User: The target is the divalent-cation tolerance protein CutA, and the binder is an 85-residue minibinder.

Target sequence: MIHVSTTCPDLDSARMLACTALQARLAASANITPGIRSLFHWRGTIEEQEEVGLTLKTRAAHRQSLMELIEEEHPCDLPVIIWEEVGAGSDAEAWVSEETGGD

Starting design: SESERLRARLRELIDRAIRLGSRVAMMGSNDERAAELVSRTLRALRRARRALRGEASEEELRALIAELEGLIRELREEIRRLEAQ

A model of the two together, with the target as the first chain:
Amino acid sequence: MIHVSTTCPDLDSARMLACTALQARLAASANITPGIRSLFHWRGTIEEQEEVGLTLKTRAAHRQSLMELIEEEHPCDLPVIIWEEVGAGSDAEAWVSEETGGD
Amino acid sequence: SESERLRARLRELIDRAIRLGSRVAMMGSNDERAAELVSRTLRALRRARRALRGEASEEELRALIAELEGLIRELREEIRRLEAQ
């Protein structure tokens, strides 16, 4: 399976984006992590803000479609969206496949 | 200034749309109409945040305000429909 991850400006925004991906069956689950302190370069300075993390679990075959959905629907103007392959137990792999494989 | 007033109004509407959109997303988890409205709301929030970050004209700010006001009305109606189900 894979994780696809991004950050959102607040919990409700992360929830809306997560629900969009889940309803499309492009993800089996979403983990939402509040309390992220982000530091980043902006216009020659290092800026700081609070963000909320969103991690979506899905099958590798859905990677492109899920990343495209997040890119189109993301409530931030300049989102960073990353993905990674992860190993999981066989029951978890089967569950992710079933919830996202309704083809 | 008028620009500052419009930006403050837009920020207020963003906050309202986020809260209502989150409610619709949760209440309408298997409802395609609700999902479409959430998608439209997310896209409008993106444009509104882009405008607040940049040098948006007063005309552009007024258009975004009107769009978010309309979406907020739709979101409230959608909540009522989902509650009636």

How does this design sit on the target?

Advisor: Every structure and binding outcome here is predicted, not measured. The binder uses two helices. On helix 1, I18 rests against target D10 and D12, S22 hydrogen-bonds to target D12 and R15, and A25 meets target M16 and C19. The connecting loop's backbone hydrogen-bonds to target Q23.

On helix 2, V38 and L42 cover target M16, with L42 also reaching target E73 and P75. Binder arginines form salt bridges with target acids: R43 with E72 and E73, R49 with D10, and R50 and R53 with D77. Binder R46 lies along the target's P75–D77 loop.

User: Each round mutates the incumbent, the best design so far. Tell me if R19G+V38F compromises binding.

Advisor: Yes, predicted binding is severely compromised. Binder R19 only grazes target D12, whereas V38 sits against target M16. The variant has no reliable placement, so its contacts are unknown. Phenylalanine may crowd the target helix, and glycine may loosen the binder's own.

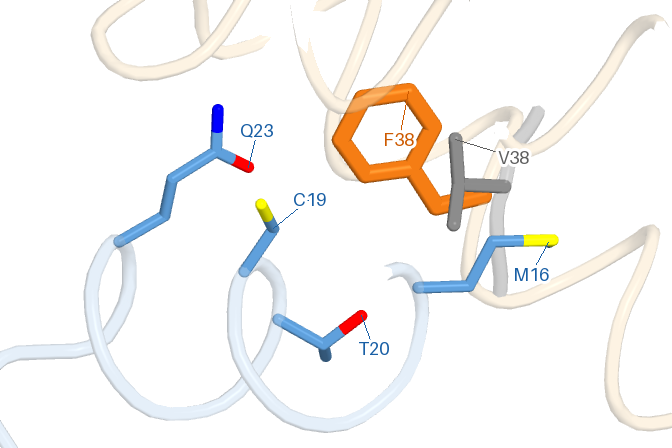
V38F near target M16, C19, T20 and Q23, with the old side chain gray, the new one orange and target residues blue. Dashes in these pictures mark polar contacts in a single prediction; the description keeps to bonds found in a majority of the models.

User: Would you expect I18R+S22F+L42F to destabilise the complex?

Advisor: Yes, it is likely destabilised a great deal. The original residues span target D10, D12, R15, M16, E73 and P75, and no dependable arrangement emerges without them. Three larger side chains may overfill the interface, though their effects can't be separated.

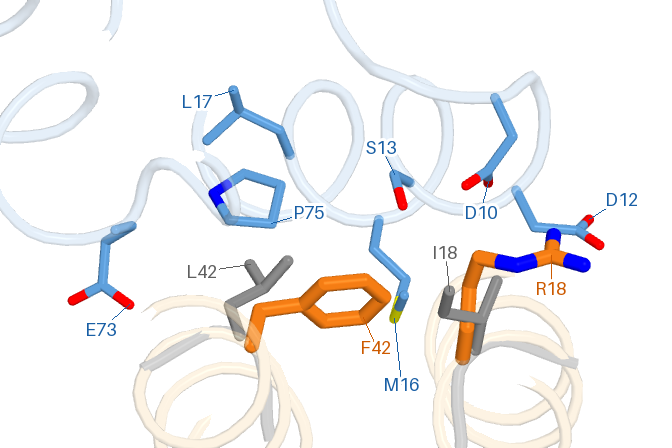
L42F and I18R, overlaid on the earlier pose, with target D10, D12, M16, E73 and P75.

User: Does A35V+L45W bring about stronger binding than the incumbent's?

Advisor: No, predicted binding weakens. Both positions start with only glancing contacts. Now V35 meets target C19, T20 and Q23, and W45 meets target P9, S13 and P75. However, binder L42 loses target E73 and P75, and R43 loses its bridge to target E72. The added bulk may gain contacts at the expense of better ones.

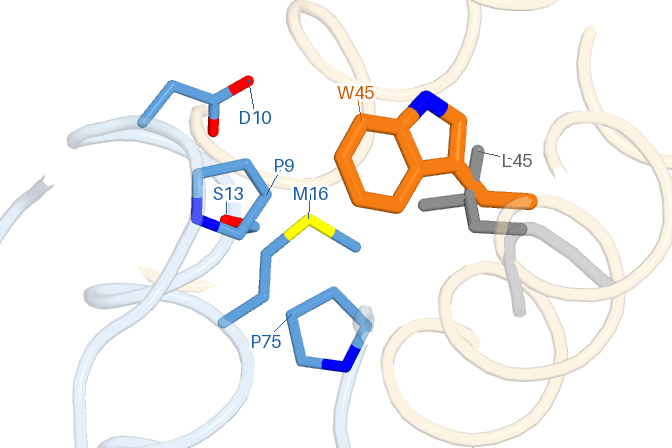
L45W with target P9, D10, S13, M16 and P75.

User: Does R19Q+L42R compromise binding relative to the incumbent?

Advisor: Yes, heavily, in the prediction. No convincing complex forms. Binder R19 is peripheral, so the likelier cause is L42R, which puts a charge where leucine covers the target's nonpolar M16 and P75.

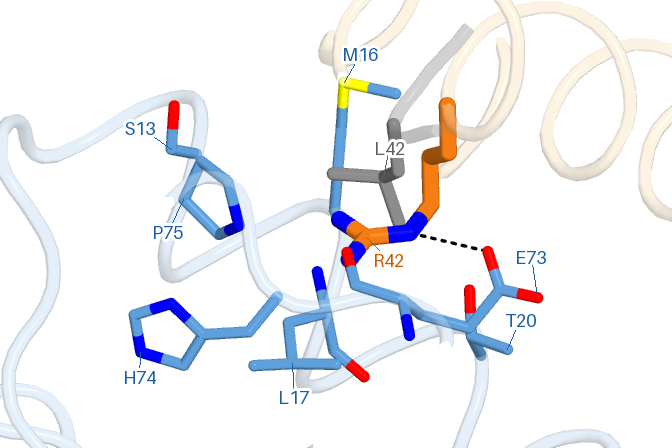
L42R with target M16, L17, E73 and P75.

User: Tell me if S22A+R50K compromises binding.

Advisor: It doesn't; predicted binding strengthens, and this becomes the incumbent. Binder A22 still touches target D12 but gives up serine's hydrogen bonds, and K50 stays against target D77 without the salt bridge. Binder M26 also loses target R15, and R43 loses target E72. These losses don't explain the gain, although alanine's preference for helices may contribute.

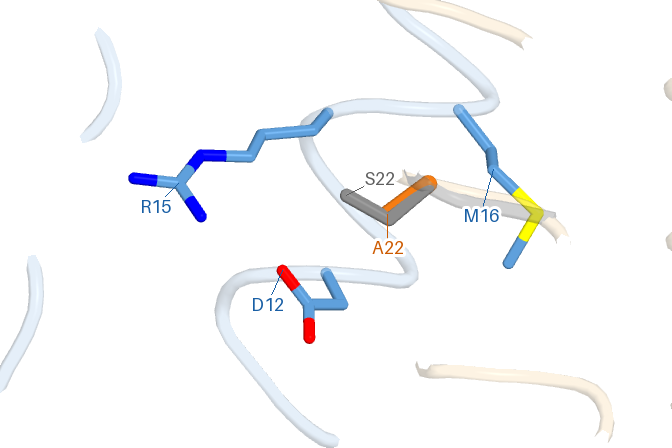
S22A with target D12, R15 and M16.

User: Would you expect A22D+L42E to destabilise the complex?

Advisor: Yes, a large destabilisation is predicted. The binder can't be placed with confidence. D22 would face the like charge of target D12, while E42 would replace leucine's nonpolar packing with an acid beside target E73. Either could repel.

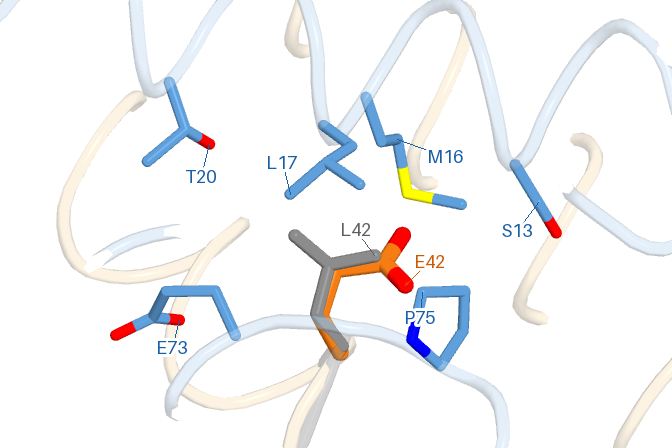
L42E, overlaid on the earlier pose, with target M16, E73 and P75.

User: Does A35R+R49Y give stronger binding than the incumbent?

Advisor: No, modelled binding weakens sharply. Binder R35 makes fuller contact with target Q23 than alanine does. Y49 lies against target P9 and P75 but lacks arginine's salt bridge to target D10 and its hydrogen bond to the P75 backbone. Binder L42 also slips off P75. Those losses plausibly outweigh the added packing.

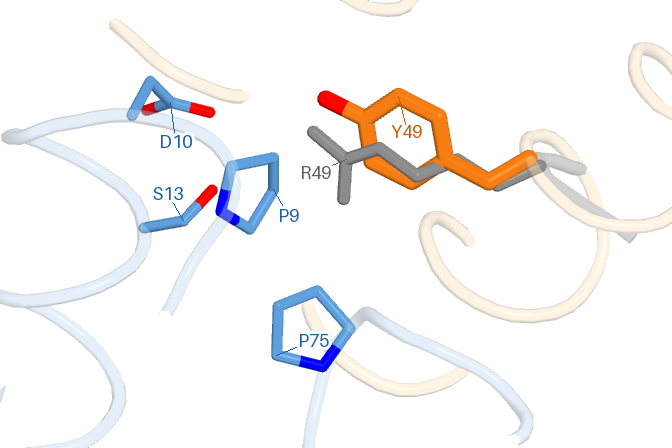
R49Y with target P9, D10, S13 and P75.

User: Does I14K+S39R compromise binding relative to the incumbent?

Advisor: No, it's a predicted improvement, and both mutations carry forward. Binder S39 hydrogen-bonds to target E73, whereas the longer R39 lies against both T20 and E73 on the target. Its reach and positive charge may suit this acidic area, though no salt bridge appears. Binder position 14 has no consistent target contact before or after, but an indirect contribution remains possible.

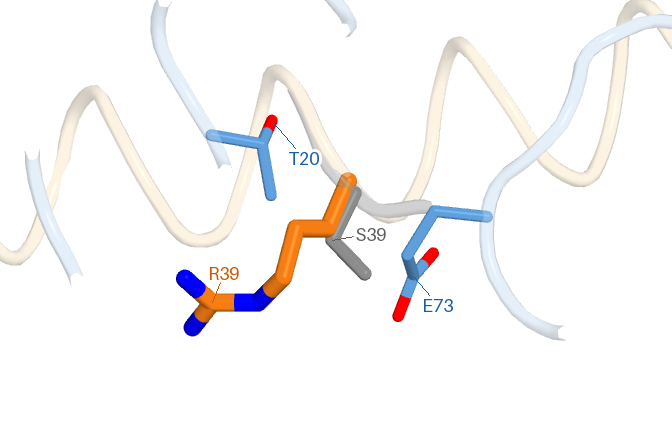
S39R with target T20 and E73.

User: Tell me if A22E+R43F compromises binding.

Advisor: Yes, computed binding suffers badly. With no trustworthy structure, the reasons are inferred: E22 would bring an acid up to target D12, where alanine fits, and F43 can't keep arginine's salt bridge to target E73.

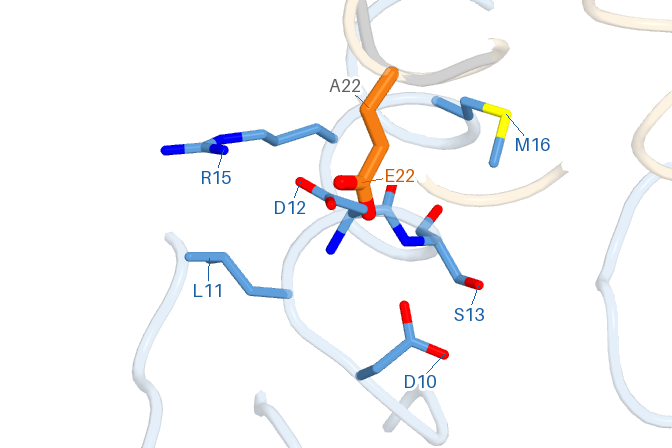
A22E, overlaid on the earlier pose, with target D12, R15 and M16.

User: Would you expect G28F+R46E to destabilise the complex?

Advisor: Yes, it is likely far less stable. In the incumbent, G28 makes a backbone hydrogen bond to target Q23, and R46 hydrogen-bonds to the target backbone at E71, E72 and H74 while lying along P75–D77. The variant finds no clear binding mode. Glutamate can't donate those bonds and may repel target D77, while phenylalanine may strain the binder's loop.

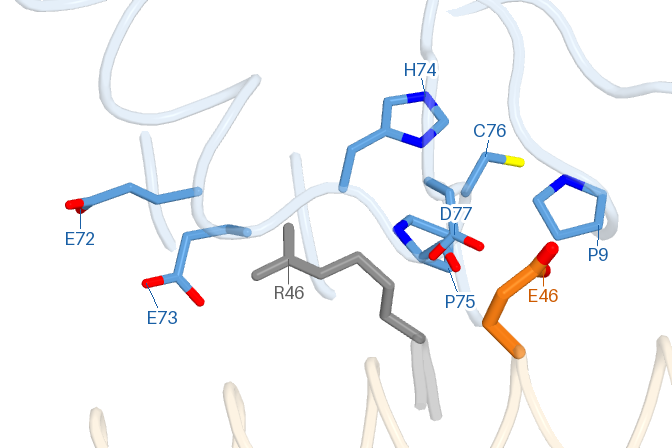
R46E with target E72, H74, P75, C76 and D77.

User: Does A25F+N30V+R43H bring about stronger binding than the incumbent's?

Advisor: No, much weaker binding is predicted. Binder A25 fits against target M16 and C19, N30 skims target Q23, and R43 pairs with target E73. The variant's placement is uncertain, but phenylalanine may not fit alanine's space, and mostly neutral histidine is a poor salt-bridge partner.

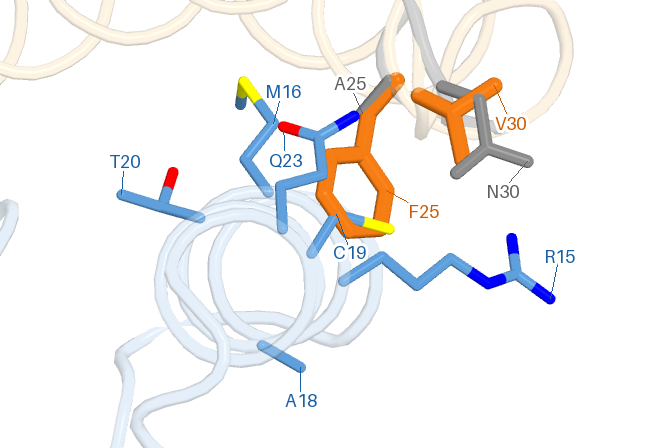
A25F and N30V, overlaid on the earlier pose, with target M16, C19 and Q23.

User: Does G28P+L42K compromise binding relative to the incumbent?

Advisor: Yes, the predicted loss is large. No credible interface remains to inspect. Proline may distort the binder loop that bonds to target Q23, and lysine brings charge into leucine's seat on target M16 and P75.

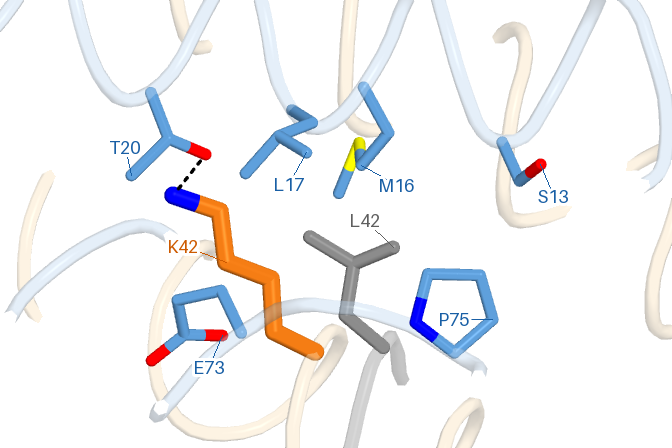
L42K with target M16, L17, E73 and P75.

User: Tell me if G28Y+R46L compromises binding.

Advisor: Yes, expected binding drops steeply. The docking is unresolved. Leucine adds no repelling charge, yet it can't replace R46's hydrogen bonds to the target backbone either. Since both rounds that mutate binder R46 also replace G28, next to target Q23, neither position can take the blame alone.

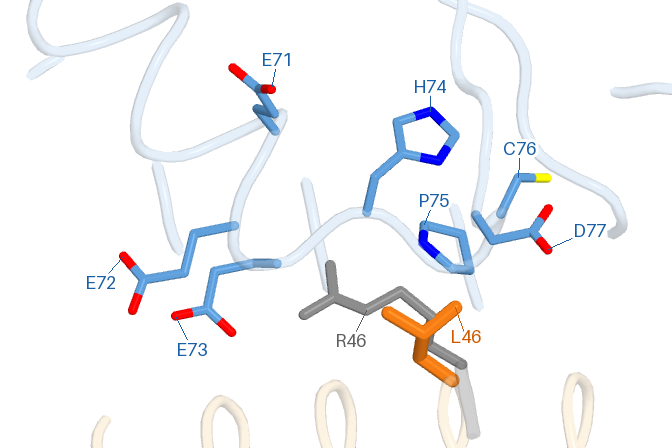
R46L with target E71, E72, H74, P75 and D77.

User: Would you expect M26V+R43Y+R49W to destabilise the complex?

Advisor: Yes, it is likely destabilised severely. Binder position 26 stays marginal. Y43 loses the bridge to target E73 and finds no lasting partner, while W49 touches target C76 in place of P9. Binder A22 gains target R15, but L42 loses target E73 and P75, and R46 loses target C76. This suggests that helix 2 is less well seated.

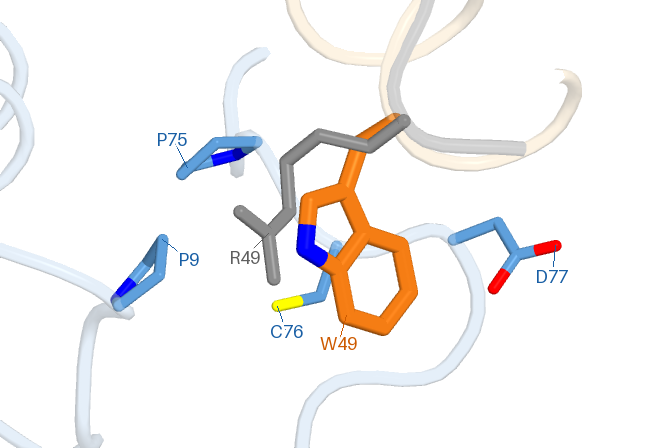
R49W with target P9, P75, C76 and D77.

User: Does A22Q+R49A give stronger binding than the incumbent?

Advisor: No, predicted binding is far weaker. The variant has no well-defined position on the target. Glutamine may be too large beside target D12. Binder R49 touches only target P9 in this incumbent, but alanine would probably lose that contact, and it removes a positive charge near an acidic surface.

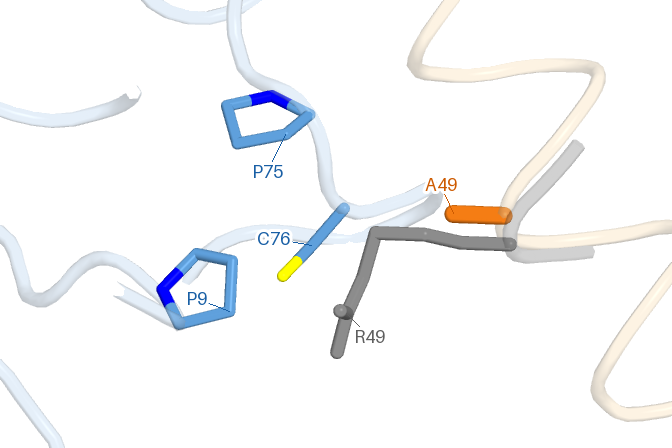
R49A with target P9, P75 and C76.

User: Does I18H+A35K+T41F compromise binding relative to the incumbent?

Advisor: Yes, greatly, according to the prediction. Binder I18 lies against target D10 and D12, while A35 and T41 just brush target Q23 and M16, respectively. No reliable complex emerges. F41 might collide with target M16, but the contacts don't single out a cause.

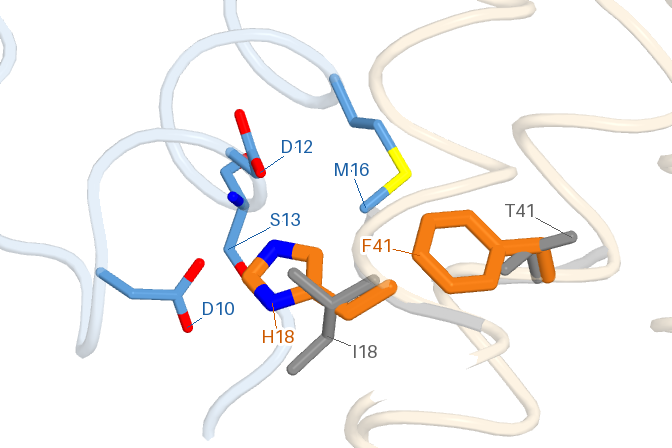
I18H and T41F, overlaid on the earlier pose, with target D10, D12, S13 and M16.

User: Tell me if I18R+L42Y compromises binding.

Advisor: Yes, modelled binding is badly compromised. The new contacts can't be assigned. Arginine might seem suited to I18's neighbours, target D10 and D12, but tyrosine may be too bulky between target M16 and P75. Both I18R variants also put a ring at binder position 42, so arginine's own effect is unknown.

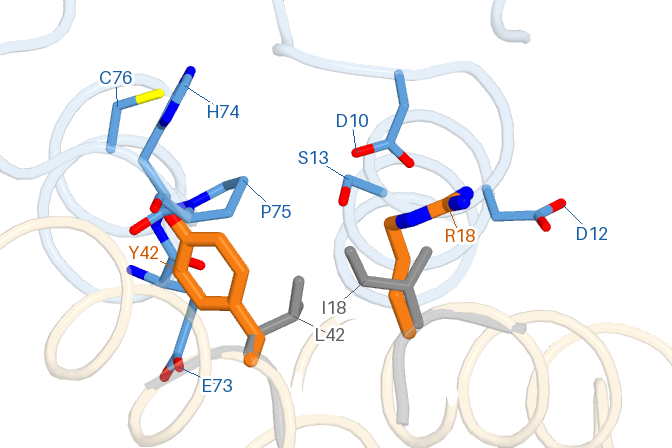
L42Y and I18R, overlaid on the earlier pose, with target D10, D12, E73 and P75.

User: Would you expect I18A+L45Y+K50R to destabilise the complex?

Advisor: No, it is likely stabilised, and this becomes the incumbent. Where L45 only skims the target, Y45 nestles against target P9, S13 and P75 and hydrogen-bonds to target D10. R50 restores the salt bridge to target D77, while A18 largely withdraws from the interface.

Binder A22 gains target R15, and T41 gains target M16. In exchange, A25 loses target M16, L42 loses target E73, R46 loses its bond to target E71, and binder D15 nears the like charge of target D10. The earlier W45 reaches the same patch without the hydrogen bond, so tyrosine's hydroxyl may matter, but no variant isolates it.

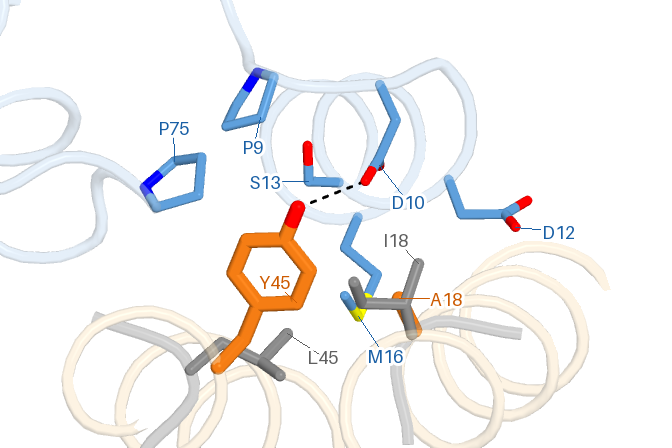
L45Y and I18A with target P9, D10, D12, S13 and P75.

User: Which design comes out best overall?

Advisor: The best design is: SESERLRARLRELKDRAARLGARVAMMGSNDERAAELVRRTLRAYRRARRALRGEASEEELRALIAELEGLIRELREEIRRLEAQ

It carries I14K+I18A+S22A+S39R+L45Y, with position 50 back to arginine. Its predicted binding is far better than the starting design's, and its interface is modelled with confidence.

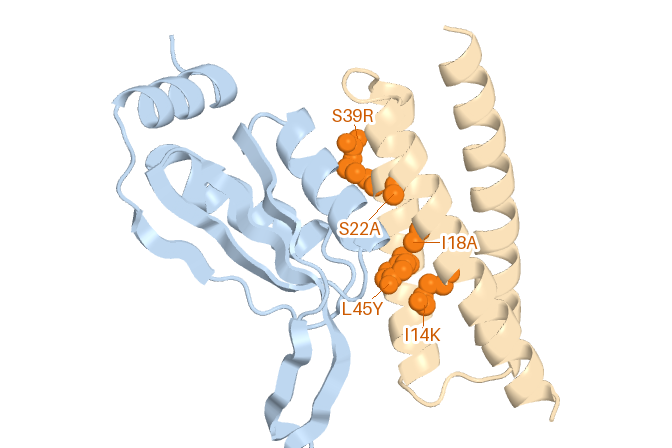
The whole final complex, with the target pale blue, the binder pale orange and side chains that differ from the start as orange spheres.

User: What does this target want from a binder?

Advisor: The predictions favour a compact nonpolar centre bordered by positive charge, although mutations always come in groups, so preferences at single positions are inferences. Helix 2 carries most of the interface. Binder V38, T41 and L42 cover target M16, and Y45 offers a ring to target P9 and P75 and a hydrogen bond to target D10. Arginines suit the surroundings: R39 at target T20 and E73, R43 at target E72 and E73, R46 along the target's E72–D77 stretch, R49 at target P9, and R50 at target D77. On helix 1, small residues are favoured at 22 and 25, alanine is accommodated at 18, and the following loop retains G28.

The predictions argue against charged or aromatic replacements for binder L42, acidic or bulky residues at 22, and aromatic rings at 25, 38 or 41. They also disfavour every tested combination that gives up binder G28, R43, R46 or R49.